# Antibody mutations against a Bacteroidales DUF3127 domain-containing protein

Target, the DUF3127 domain-containing protein: MEIKGRIIHVLPLQEGVSKAGNPWKKQEYVLETEEQYPRKVCFNLFGDKVDQYPAAIGDDVTVSFDLESREFNGRWYTDVRAWKIEKSAPAAQAVPDMPPMPNDIPPFPPAPAAPDLAPSSTDDLPF

Starting antibody Fv, with heavy (HC) and light (LC) chains each numbered sequentially: VH: QVQLQQPGSELVRPGASVKLSCKASGYTLTVRLFHWVKQRPGQGLEWIGNIDRIFLYINYNEKFKRKATLTVDTSSNTAYMELSSLTSEDSAVYFCTVFAPMYWGQGTSVTVSS VL: DVVMTQTPLSLPVSLGDQASISCRSSQSLLDPNGENNLHWYLQKPGQSPKLLIYKASDRLSGVPDRFSGSGSGTDFTLKISRVEAEDLGVYFCSQDITAVYTFGGGTKLEIK

A model of the two together, with the target as the first chain:
Amino acid sequence: MEIKGRIIHVLPLQEGVSKAGNPWKKQEYVLETEEQYPRKVCFNLFGDKVDQYPAAIGDDVTVSFDLESREFNGRWYTDVRAWKIEKSAPAAQAVPDMPPMPNDIPPFPPAPAAPDLAPSSTDDLPF
Amino acid sequence: QVQLQQPGSELVRPGASVKLSCKASGYTLTVRLFHWVKQRPGQGLEWIGNIDRIFLYINYNEKFKRKATLTVDTSSNTAYMELSSLTSEDSAVYFCTVFAPMYWGQGTSVTVSS
Amino acid sequence: DVVMTQTPLSLPVSLGDQASISCRSSQSLLDPNGENNLHWYLQKPGQSPKLLIYKASDRLSGVPDRFSGSGSGTDFTLKISRVEAEDLGVYFCSQDITAVYTFGGGTKLEIK
């Protein structure tokens, strides 16, 4: 499956150790679609794909992904698991004027936040 | 496959600052979060914070926000922690660590003495 | 901050004994993925901590099967079925359920 959009958020990196004892990492991004009524999609890269497909806020991308859902406490959580990111040229490095944003703060990248241990974040990913 | 190199020791005066280094070697392209951990002699471990090598996001333990400043030099794969306004309570071993944490440096022994 | 409480602080043993170390957290470490964000480390004198058990019960590669982790939520246990000389040192539990990592106070496993 593919989706096109612009990267609007880079979430804090998640890391851990697999059952085989190997370190892993997971990078989540939020993209906004190019549709008439834009939608936000949170997707992730896992393991070596995090390094293979770097992305930044403002990038126009085509994301190739798979879907997988898991149940926890009677609620289903869906992962949007990317396996490829293709960037459009030119990369969107420009920042439009955005009220009411503080004028002295660069819009890229966002200031670090404390990591949010989101329900879907750490342990069900393919090798 | 990642090694973290830290200086063995630092001797500093009260009120001064010190900048500790942690150089990653090996498969350094995969390194993202550098964590820092304090251990006073005969005591437990205290997590100070971490820094993302790529996006430069920083998380601090609130206890250390006014004590430690984390930076990274991506060109040399070196993380830094600056400790300011040193007191005897800052005399400790400071570890850097990566991957979960899974790989640890040998630690730098900081001694604050007059 | 999540407070991690280990007991005992010191655990004298003879070689070949079973050892049991407790770790309790001030809040649940169980995440929505059904995993406990509790980890066990061993630190030998003059060395860096070494990760032994990940996510409460998962032994890392190279960790002997005489080590086992159990528990869920707020109460966790590390067991060593037959203590060997190489197992001596200080054991720490840790949590990363929040953005602020915390460690237990440590349990020194030592010879009687």
């Amino acid at each position: 499956m593919e989706i096109k959009g612009r990267i609007i958020h880079v979430l804090p990196l998640q890391e851990g150790v697999s059952k085989a004892g190997n370190p892993w990492k997971k990078q989540e991004y939020v993209l906004e679609t190019e549709e008439q009524y834009p939608r936000k999609v949170c997707f992730n890269l896992f393991g070596d794909k995090v390094d293979q497909y770097p992305a930044a806020i403002g990038d126009d991308v085509t994301v190739s992904f798979d879907l997988e859902s898991r149940e926890f406490n009677g609620r289903w959580y869906t992962d949007v698991r990317a396996w490829k990111i293709e960037k459009s040229a030119p990369a969107a490095q420009a920042v439009p004027d955005m009220p009411p944003m503080p004028n002295d703060i660069p819009p890229f990248p966002p200031a670090p936040a404390a990591p949010d241990l989101a329900p879907s974040s750490t342990d069900d990913l393919p090798f | 496959q990642v090694q973290l190199q830290q200086p063995g020791s630092e001797l500093v005066r009260p009120g001064a600052s010190v900048k500790l280094s942690c150089k990653a070697s090996g498969y350094t392209l995969t390194v993202r979060l550098f964590h820092w951990v304090k251990q006073r002699p005969g005591q437990g471990l205290e997590w100070i914070g971490n820094i993302d090598r790529i996006f430069l996001y920083i998380n601090y333990n609130e206890k250390f926000k006014r004590k430690a400043t984390l930076t990274v030099d991506t060109s040399s794969n070196t993380a830094y922690m600056e400790l300011s306004s040193l007191t005897s309570e800052d005399s400790a071993v400071y570890f850097c660590t990566v991957f979960a944490p899974m790989y640890w440096g040998q630690g730098t022994s900081v001694t604050v003495s007059s | 901050d999540v407070v991690m409480t280990q007991t005992p602080l010191s655990l004298p043993v003879s070689l070949g004994d079973q050892a049991s170390i407790s770790c309790r957290s001030s809040q649940s470490l169980l995440d929505p993925n059904g995993e406990n964000n509790l980890h066990w480390y061993l630190q030998k004198p003059g060395q860096s901590p070494k990760l032994l058990i990940y996510k409460a019960s998962d032994r890392l590669s190279g960790v002997p099967d005489r080590f086992s982790g159990s528990g869920s939520g707020t109460d966790f246990t590390l067991k060593i079925s037959r203590v060997e000389a190489e197992d001596l040192g200080v054991y720490f539990c840790s949590q990363d359920i929040t953005a602020v990592y915390t460690f237990g106070g440590g349990t020194k496993l030592e010879i009687k």

All structures here, and all verdicts on whether binding rises, falls or holds, come from computation rather than measurement.

## 1. What does leucine in place of HC Tyr57 do?

Result: Predicted binding is weaker than for the starting design, the first baseline. In CDR-H2, the tyrosine hydrogen-bonds to the backbone of target Val10 and rests against target Pro110. Leucine has neither hydroxyl nor ring, which may explain the loss, though the variant cannot be placed reliably.

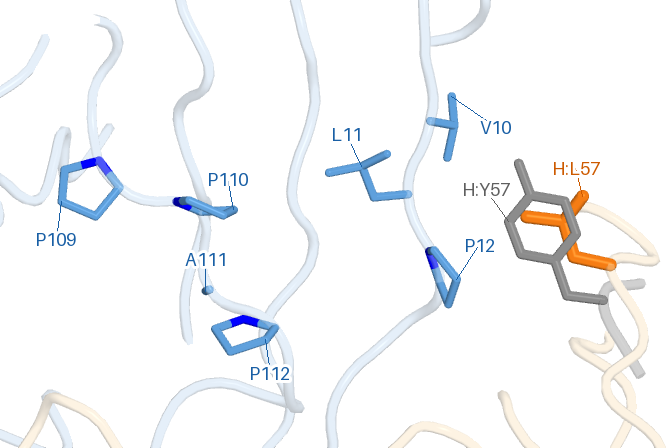
Leucine in place of HC Tyr57 near target Val10 and Pro110, with the old side chain gray, the new one orange and target residues blue. Here and below, any dashes link polar atoms that lie close in one sampled model; the description keeps to bonds found in a majority of the models.

## 2. What about phenylalanine in place of HC Leu33 and tryptophan in place of LC Asp96?

Result: The pair is predicted to weaken binding greatly. HC Leu33 in CDR-H1 sits against target Leu13 and Glu15, while LC Asp96 in CDR-L3 has no steady target contact. Either larger side chain might cause crowding, but the variant's position is too uncertain to tell.

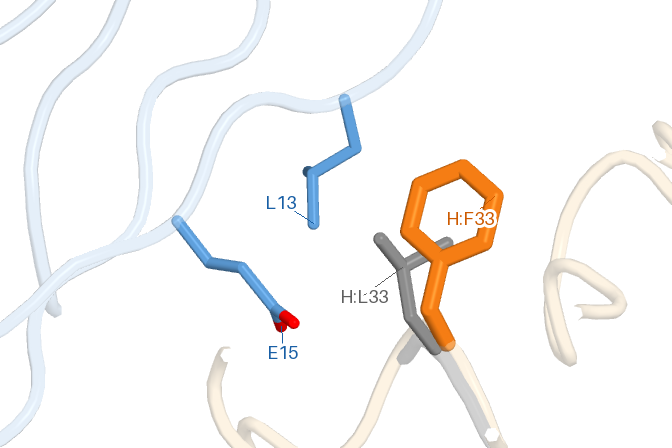
Phenylalanine in place of HC Leu33, overlaid on the baseline pose beside target Leu13 and Glu15.

## 3. How do phenylalanine in place of HC Tyr57, valine in place of HC Ile58 and serine in place of LC Pro32 fare?

Result: They are predicted to be very damaging. Phenylalanine keeps the ring but lacks the hydroxyl that can bond to target Val10. LC Pro32 in CDR-L1 lies against target Phe72, and HC Ile58 makes no lasting contact. No trustworthy pose emerges, although both losses involving HC Tyr57 suggest that its hydroxyl matters.

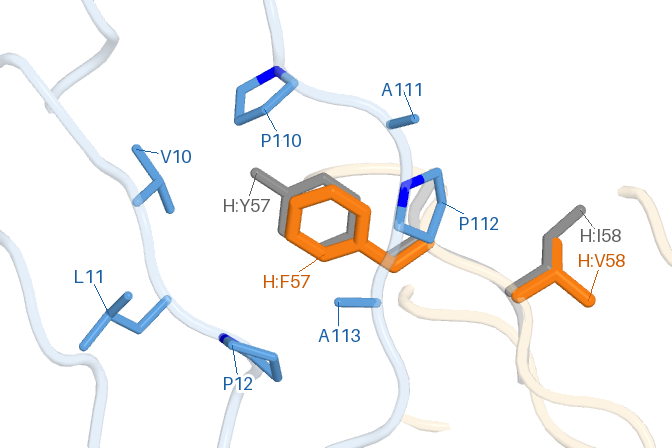
Phenylalanine in place of HC Tyr57 and valine in place of HC Ile58, overlaid on the baseline pose near target Val10 and Pro110.

## 4. What follows from histidine in place of HC Arg32 and leucine in place of LC Asp58?

Result: Predicted binding is far weaker. HC Arg32 lies along target Leu13 and hydrogen-bonds to target Gln27, a reach histidine may lack. Leucine removes the negative charge beside target Lys19 in CDR-L2. Either could be costly, and the new contacts cannot be modelled with confidence.

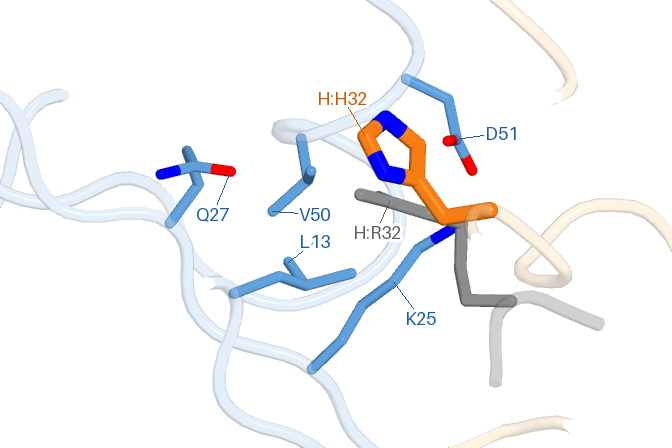
Histidine in place of HC Arg32, near target Leu13 and Gln27.

## 5. What happens with tyrosine in place of HC Met102 and methionine in place of LC Ala99?

Result: These mutations are predicted to weaken binding. HC Met102 in CDR-H3 touches target Val17 and Pro23. As the pose shifts, tyrosine keeps the first contact but trades the second for a hydrogen bond to the backbone of target Gly21. LC Met99 newly reaches target Pro12. Losing the nonpolar contact with target Pro23 may outweigh both additions.

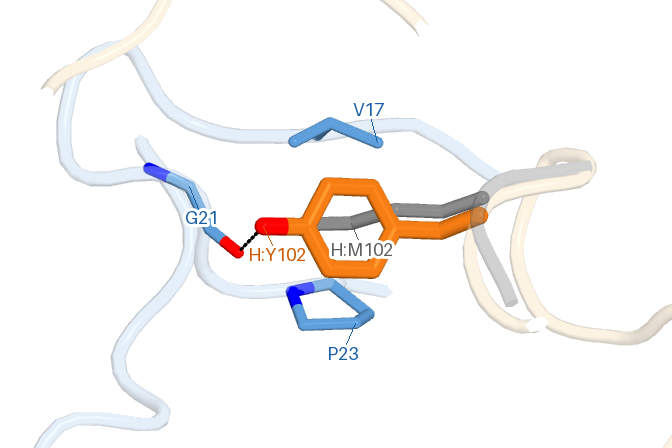
Tyrosine in place of HC Met102 near target Val17, Gly21 and Pro23, with the old binder overlaid on the new pose.

## 6. What about tyrosine in place of HC Phe99 and serine in place of LC Asn33?

Result: The combination is predicted to be damaging. HC Phe99 presses against target Pro23, where an added hydroxyl may fit poorly. LC Asn33 only grazes target Phe72 and Asp123. The variant has no dependable pose, so the cause stays open.

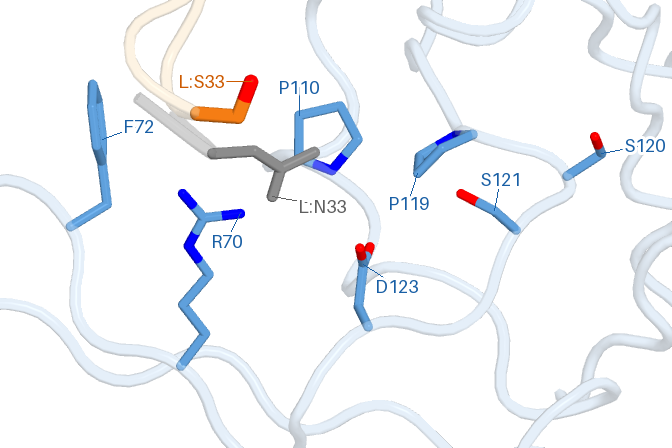
Serine in place of LC Asn33, near target Arg70, Phe72 and Asp123.

## 7. What does phenylalanine in place of LC Pro32 do?

Result: Predicted binding is stronger, and this variant becomes the baseline. Both side chains meet target Phe72, which an aromatic ring may suit. However, the pose also shifts and HC Tyr57 gains contact with target Pro12, so the benefit could be indirect.

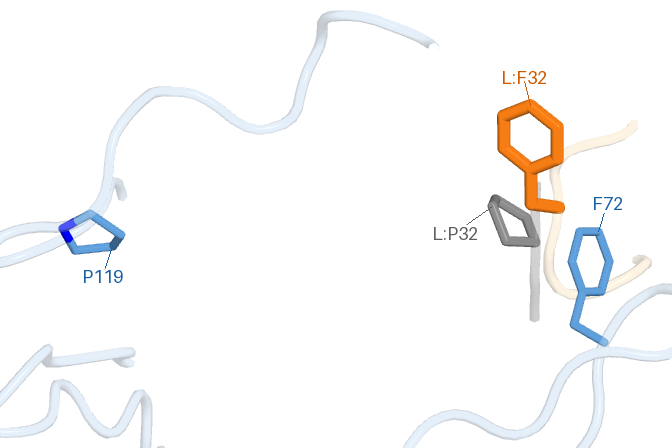
Phenylalanine in place of LC Pro32, near target Phe72 and Pro119.

## 8. How do tyrosine in place of HC Phe55, leucine in place of HC Met102 and valine in place of LC Tyr54 fare?

Result: The trio is predicted to strengthen binding and joins the baseline. HC Phe55 in CDR-H2 touches target Val10 and Gln27. Tyrosine keeps the Val10 contact and adds hydrogen bonds to target Tyr29 and the backbone of target Ala55. HC Leu102 preserves methionine's contacts with target Val17 and Pro23.

In the framework, LC Tyr54 covers target Gly16 and Val17, whereas valine just brushes the latter. The shifted pose brings LC Leu51 onto target Val17, HC Ala100 onto target Glu15, and LC Asn33 into a hydrogen bond with target Arg70. The new hydroxyl plausibly helps, but no mutation is tested alone.

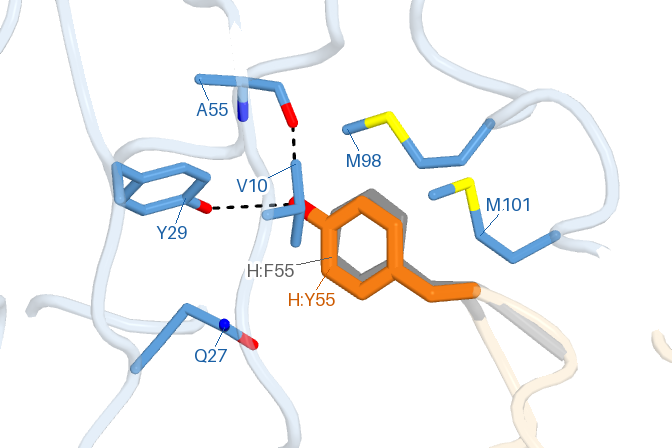
Tyrosine in place of HC Phe55 near target Val10, Tyr29 and Ala55, with the old binder overlaid on the new pose.

## 9. What happens with proline in place of LC Phe32?

Result: The reversal is predicted to be tolerated, and the baseline keeps phenylalanine. In a shifted pose, proline still meets target Phe72 and also reaches target Tyr77. The aromatic ring's earlier advantage apparently depends on the rest of the binder.

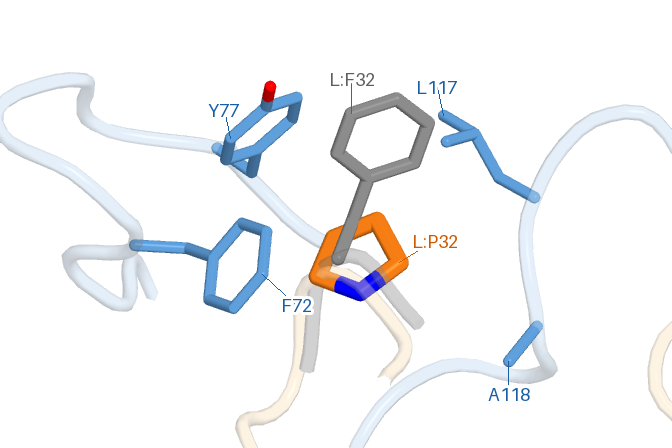
Proline in place of LC Phe32 near target Phe72 and Tyr77, with the old binder overlaid on the new pose.

## 10. What about proline in place of LC Phe32 with arginine in place of LC Gly34?

Result: Predicted binding is about the same, so the baseline stands. LC Gly34 has no steady partner, but after a shift in pose arginine joins proline against target Phe72. Arginine can lie favorably along an aromatic ring, yet the contact brings no evident gain.

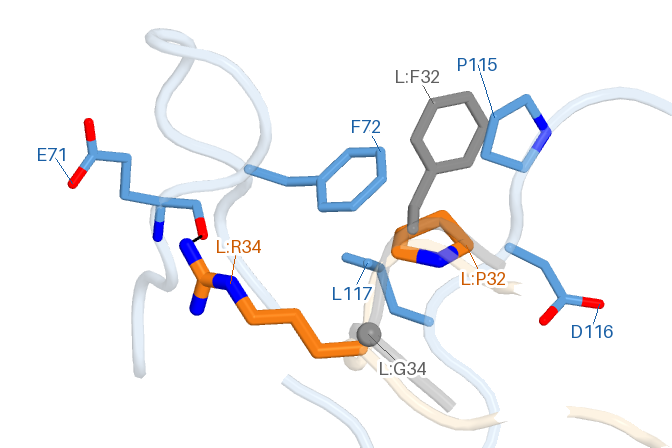
Proline in place of LC Phe32 and arginine in place of LC Gly34 near target Phe72, with the old binder overlaid on the new pose.

## 11. What follows from valine in place of HC Tyr55, glutamine in place of LC Val54 and arginine in place of LC Lys55?

Result: Predicted binding is much weaker. HC Val55 loses both of tyrosine's hydrogen bonds and scarcely reaches target Val10. LC Gln54 lies against target Val17 and bonds to its backbone, while LC position 55 swaps a faint contact with target Asp123 for one with target Trp24.

The pose moves, separating HC Ala100, LC Leu51 and LC Asp58 from their packing against target Glu15, Val17 and Lys19, respectively. Removing the tyrosine is a likely cause, though it is not isolated.

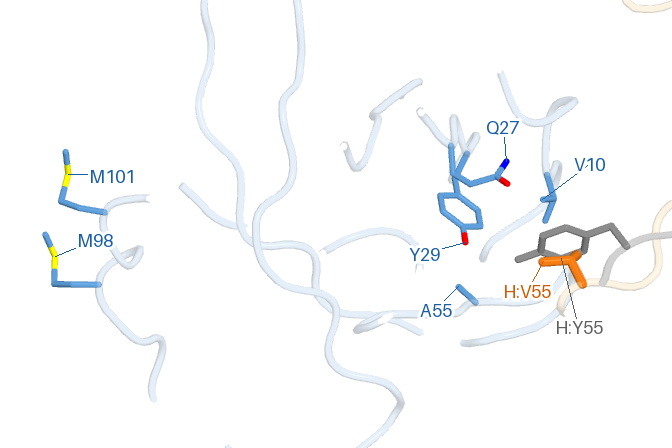
Valine in place of HC Tyr55, near target Val10, Tyr29 and Ala55.

## 12. How do arginine in place of HC Ile54 and leucine in place of LC Glu35 fare?

Result: They are predicted to be tolerated, and neither is kept. HC Ile54 has no stable contact, whereas arginine forms a salt bridge with target Asp51 and bonds to the backbone of target Val50. LC position 35 goes from grazing target Asp123 to resting on target Phe127. The pose shifts and LC Asn33 loses its bond to target Arg70, perhaps offsetting these gains.

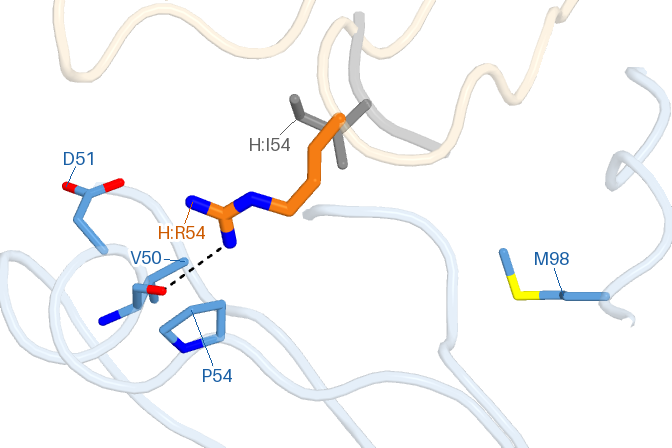
Arginine in place of HC Ile54, near target Val50 and Asp51.

## 13. What happens with serine in place of LC Phe32, aspartate in place of LC Glu35 and arginine in place of LC Asn37?

Result: Predicted binding hardly changes, and the baseline stays. LC position 32 leaves target Phe72 for target Leu117, and LC Asp35 loses glutamate's marginal contact with target Asp123. Unlike asparagine, the longer LC Arg37 reaches the backbone of target Glu15 with a hydrogen bond. CDR-L1 seems to accept several arrangements.

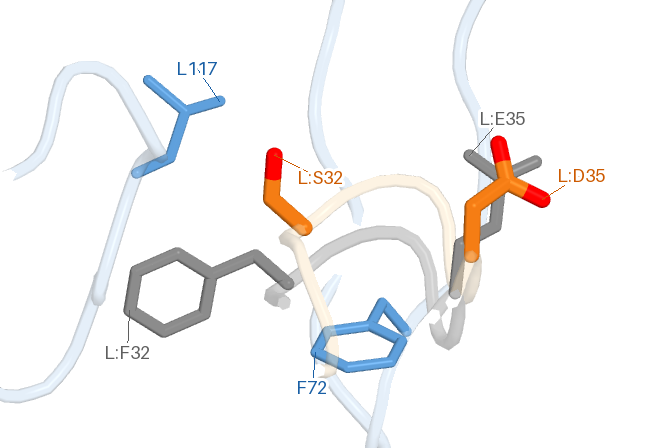
Serine in place of LC Phe32 and aspartate in place of LC Glu35 near target Phe72 and Leu117, with the old binder overlaid on the new pose.

## 14. What about leucine in place of HC Pro101 and arginine in place of LC Gly34?

Result: The pair is predicted to be advantageous and enters the baseline. Neither position steadily touches the target before or after, so direct contacts do not explain the gain. Replacing proline and glycine may reshape the loops. In the shifted pose, HC Ile54 meets target Val95 and LC Val54 settles against target Val17 and Lys19, while LC Leu60 leaves target Val17.

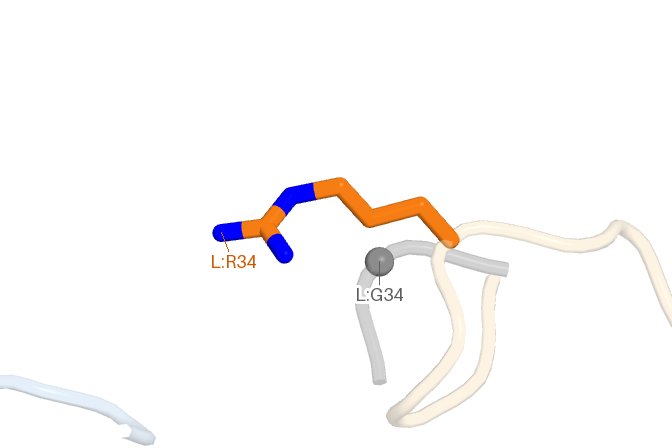
Arginine in place of LC Gly34, with no target residue close enough to be drawn.

## What the predictions favor

The best design comes from variant 14. It carries HC Tyr55, Leu101 and Leu102 with LC Phe32, Arg34 and Val54. Its interface is modelled confidently, and its predicted binding is far stronger than the starting design's.

Final sequence: VH: QVQLQQPGSELVRPGASVKLSCKASGYTLTVRLFHWVKQRPGQGLEWIGNIDRIYLYINYNEKFKRKATLTVDTSSNTAYMELSSLTSEDSAVYFCTVFALLYWGQGTSVTVSS VL: DVVMTQTPLSLPVSLGDQASISCRSSQSLLDFNRENNLHWYLQKPGQSPKLLIVKASDRLSGVPDRFSGSGSGTDFTLKISRVEAEDLGVYFCSQDITAVYTFGGGTKLEIK

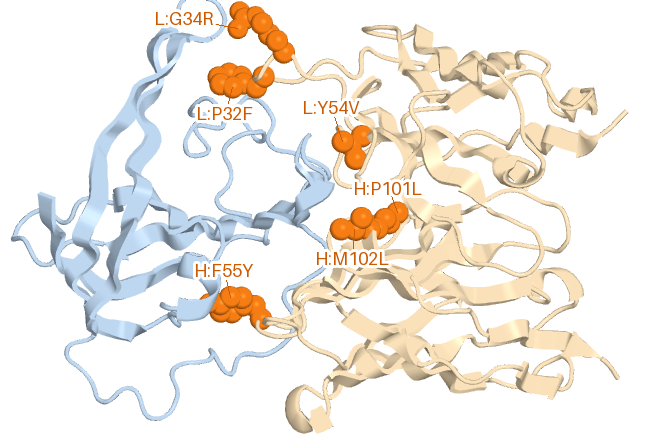
The final complex, with the target pale blue, the binder pale orange and side chains that differ from the start as orange spheres.

The predictions favor tyrosines at HC positions 55 and 57, where rings flank target Val10 and hydroxyls can bond to target Tyr29 and the backbone of target Ala55 and Val10. In CDR-H1, the modelled interface uses the long HC Arg32 to reach target Gln27, the aliphatic HC Leu33 against target Leu13, and the polar HC His35 to bond with target Glu15. The backbones of HC Thr30 and Ala100 bond to target Lys25 and Glu15, respectively.

Nonpolar side chains appear to suit target Pro23, met by HC Phe99 and Leu102, and target Val17, met by LC Leu51 and Val54. The acidic LC Asp58 sits beside target Lys19. LC position 32, near target Phe72, is more permissive.

The predictions argue against removing either CDR-H2 tyrosine. With less certainty, since these mutations come in pairs, they also disfavor shortening HC Arg32, enlarging HC Leu33, neutralizing LC Asp58 or placing tyrosine at HC positions 99 and 102, beside target Pro23.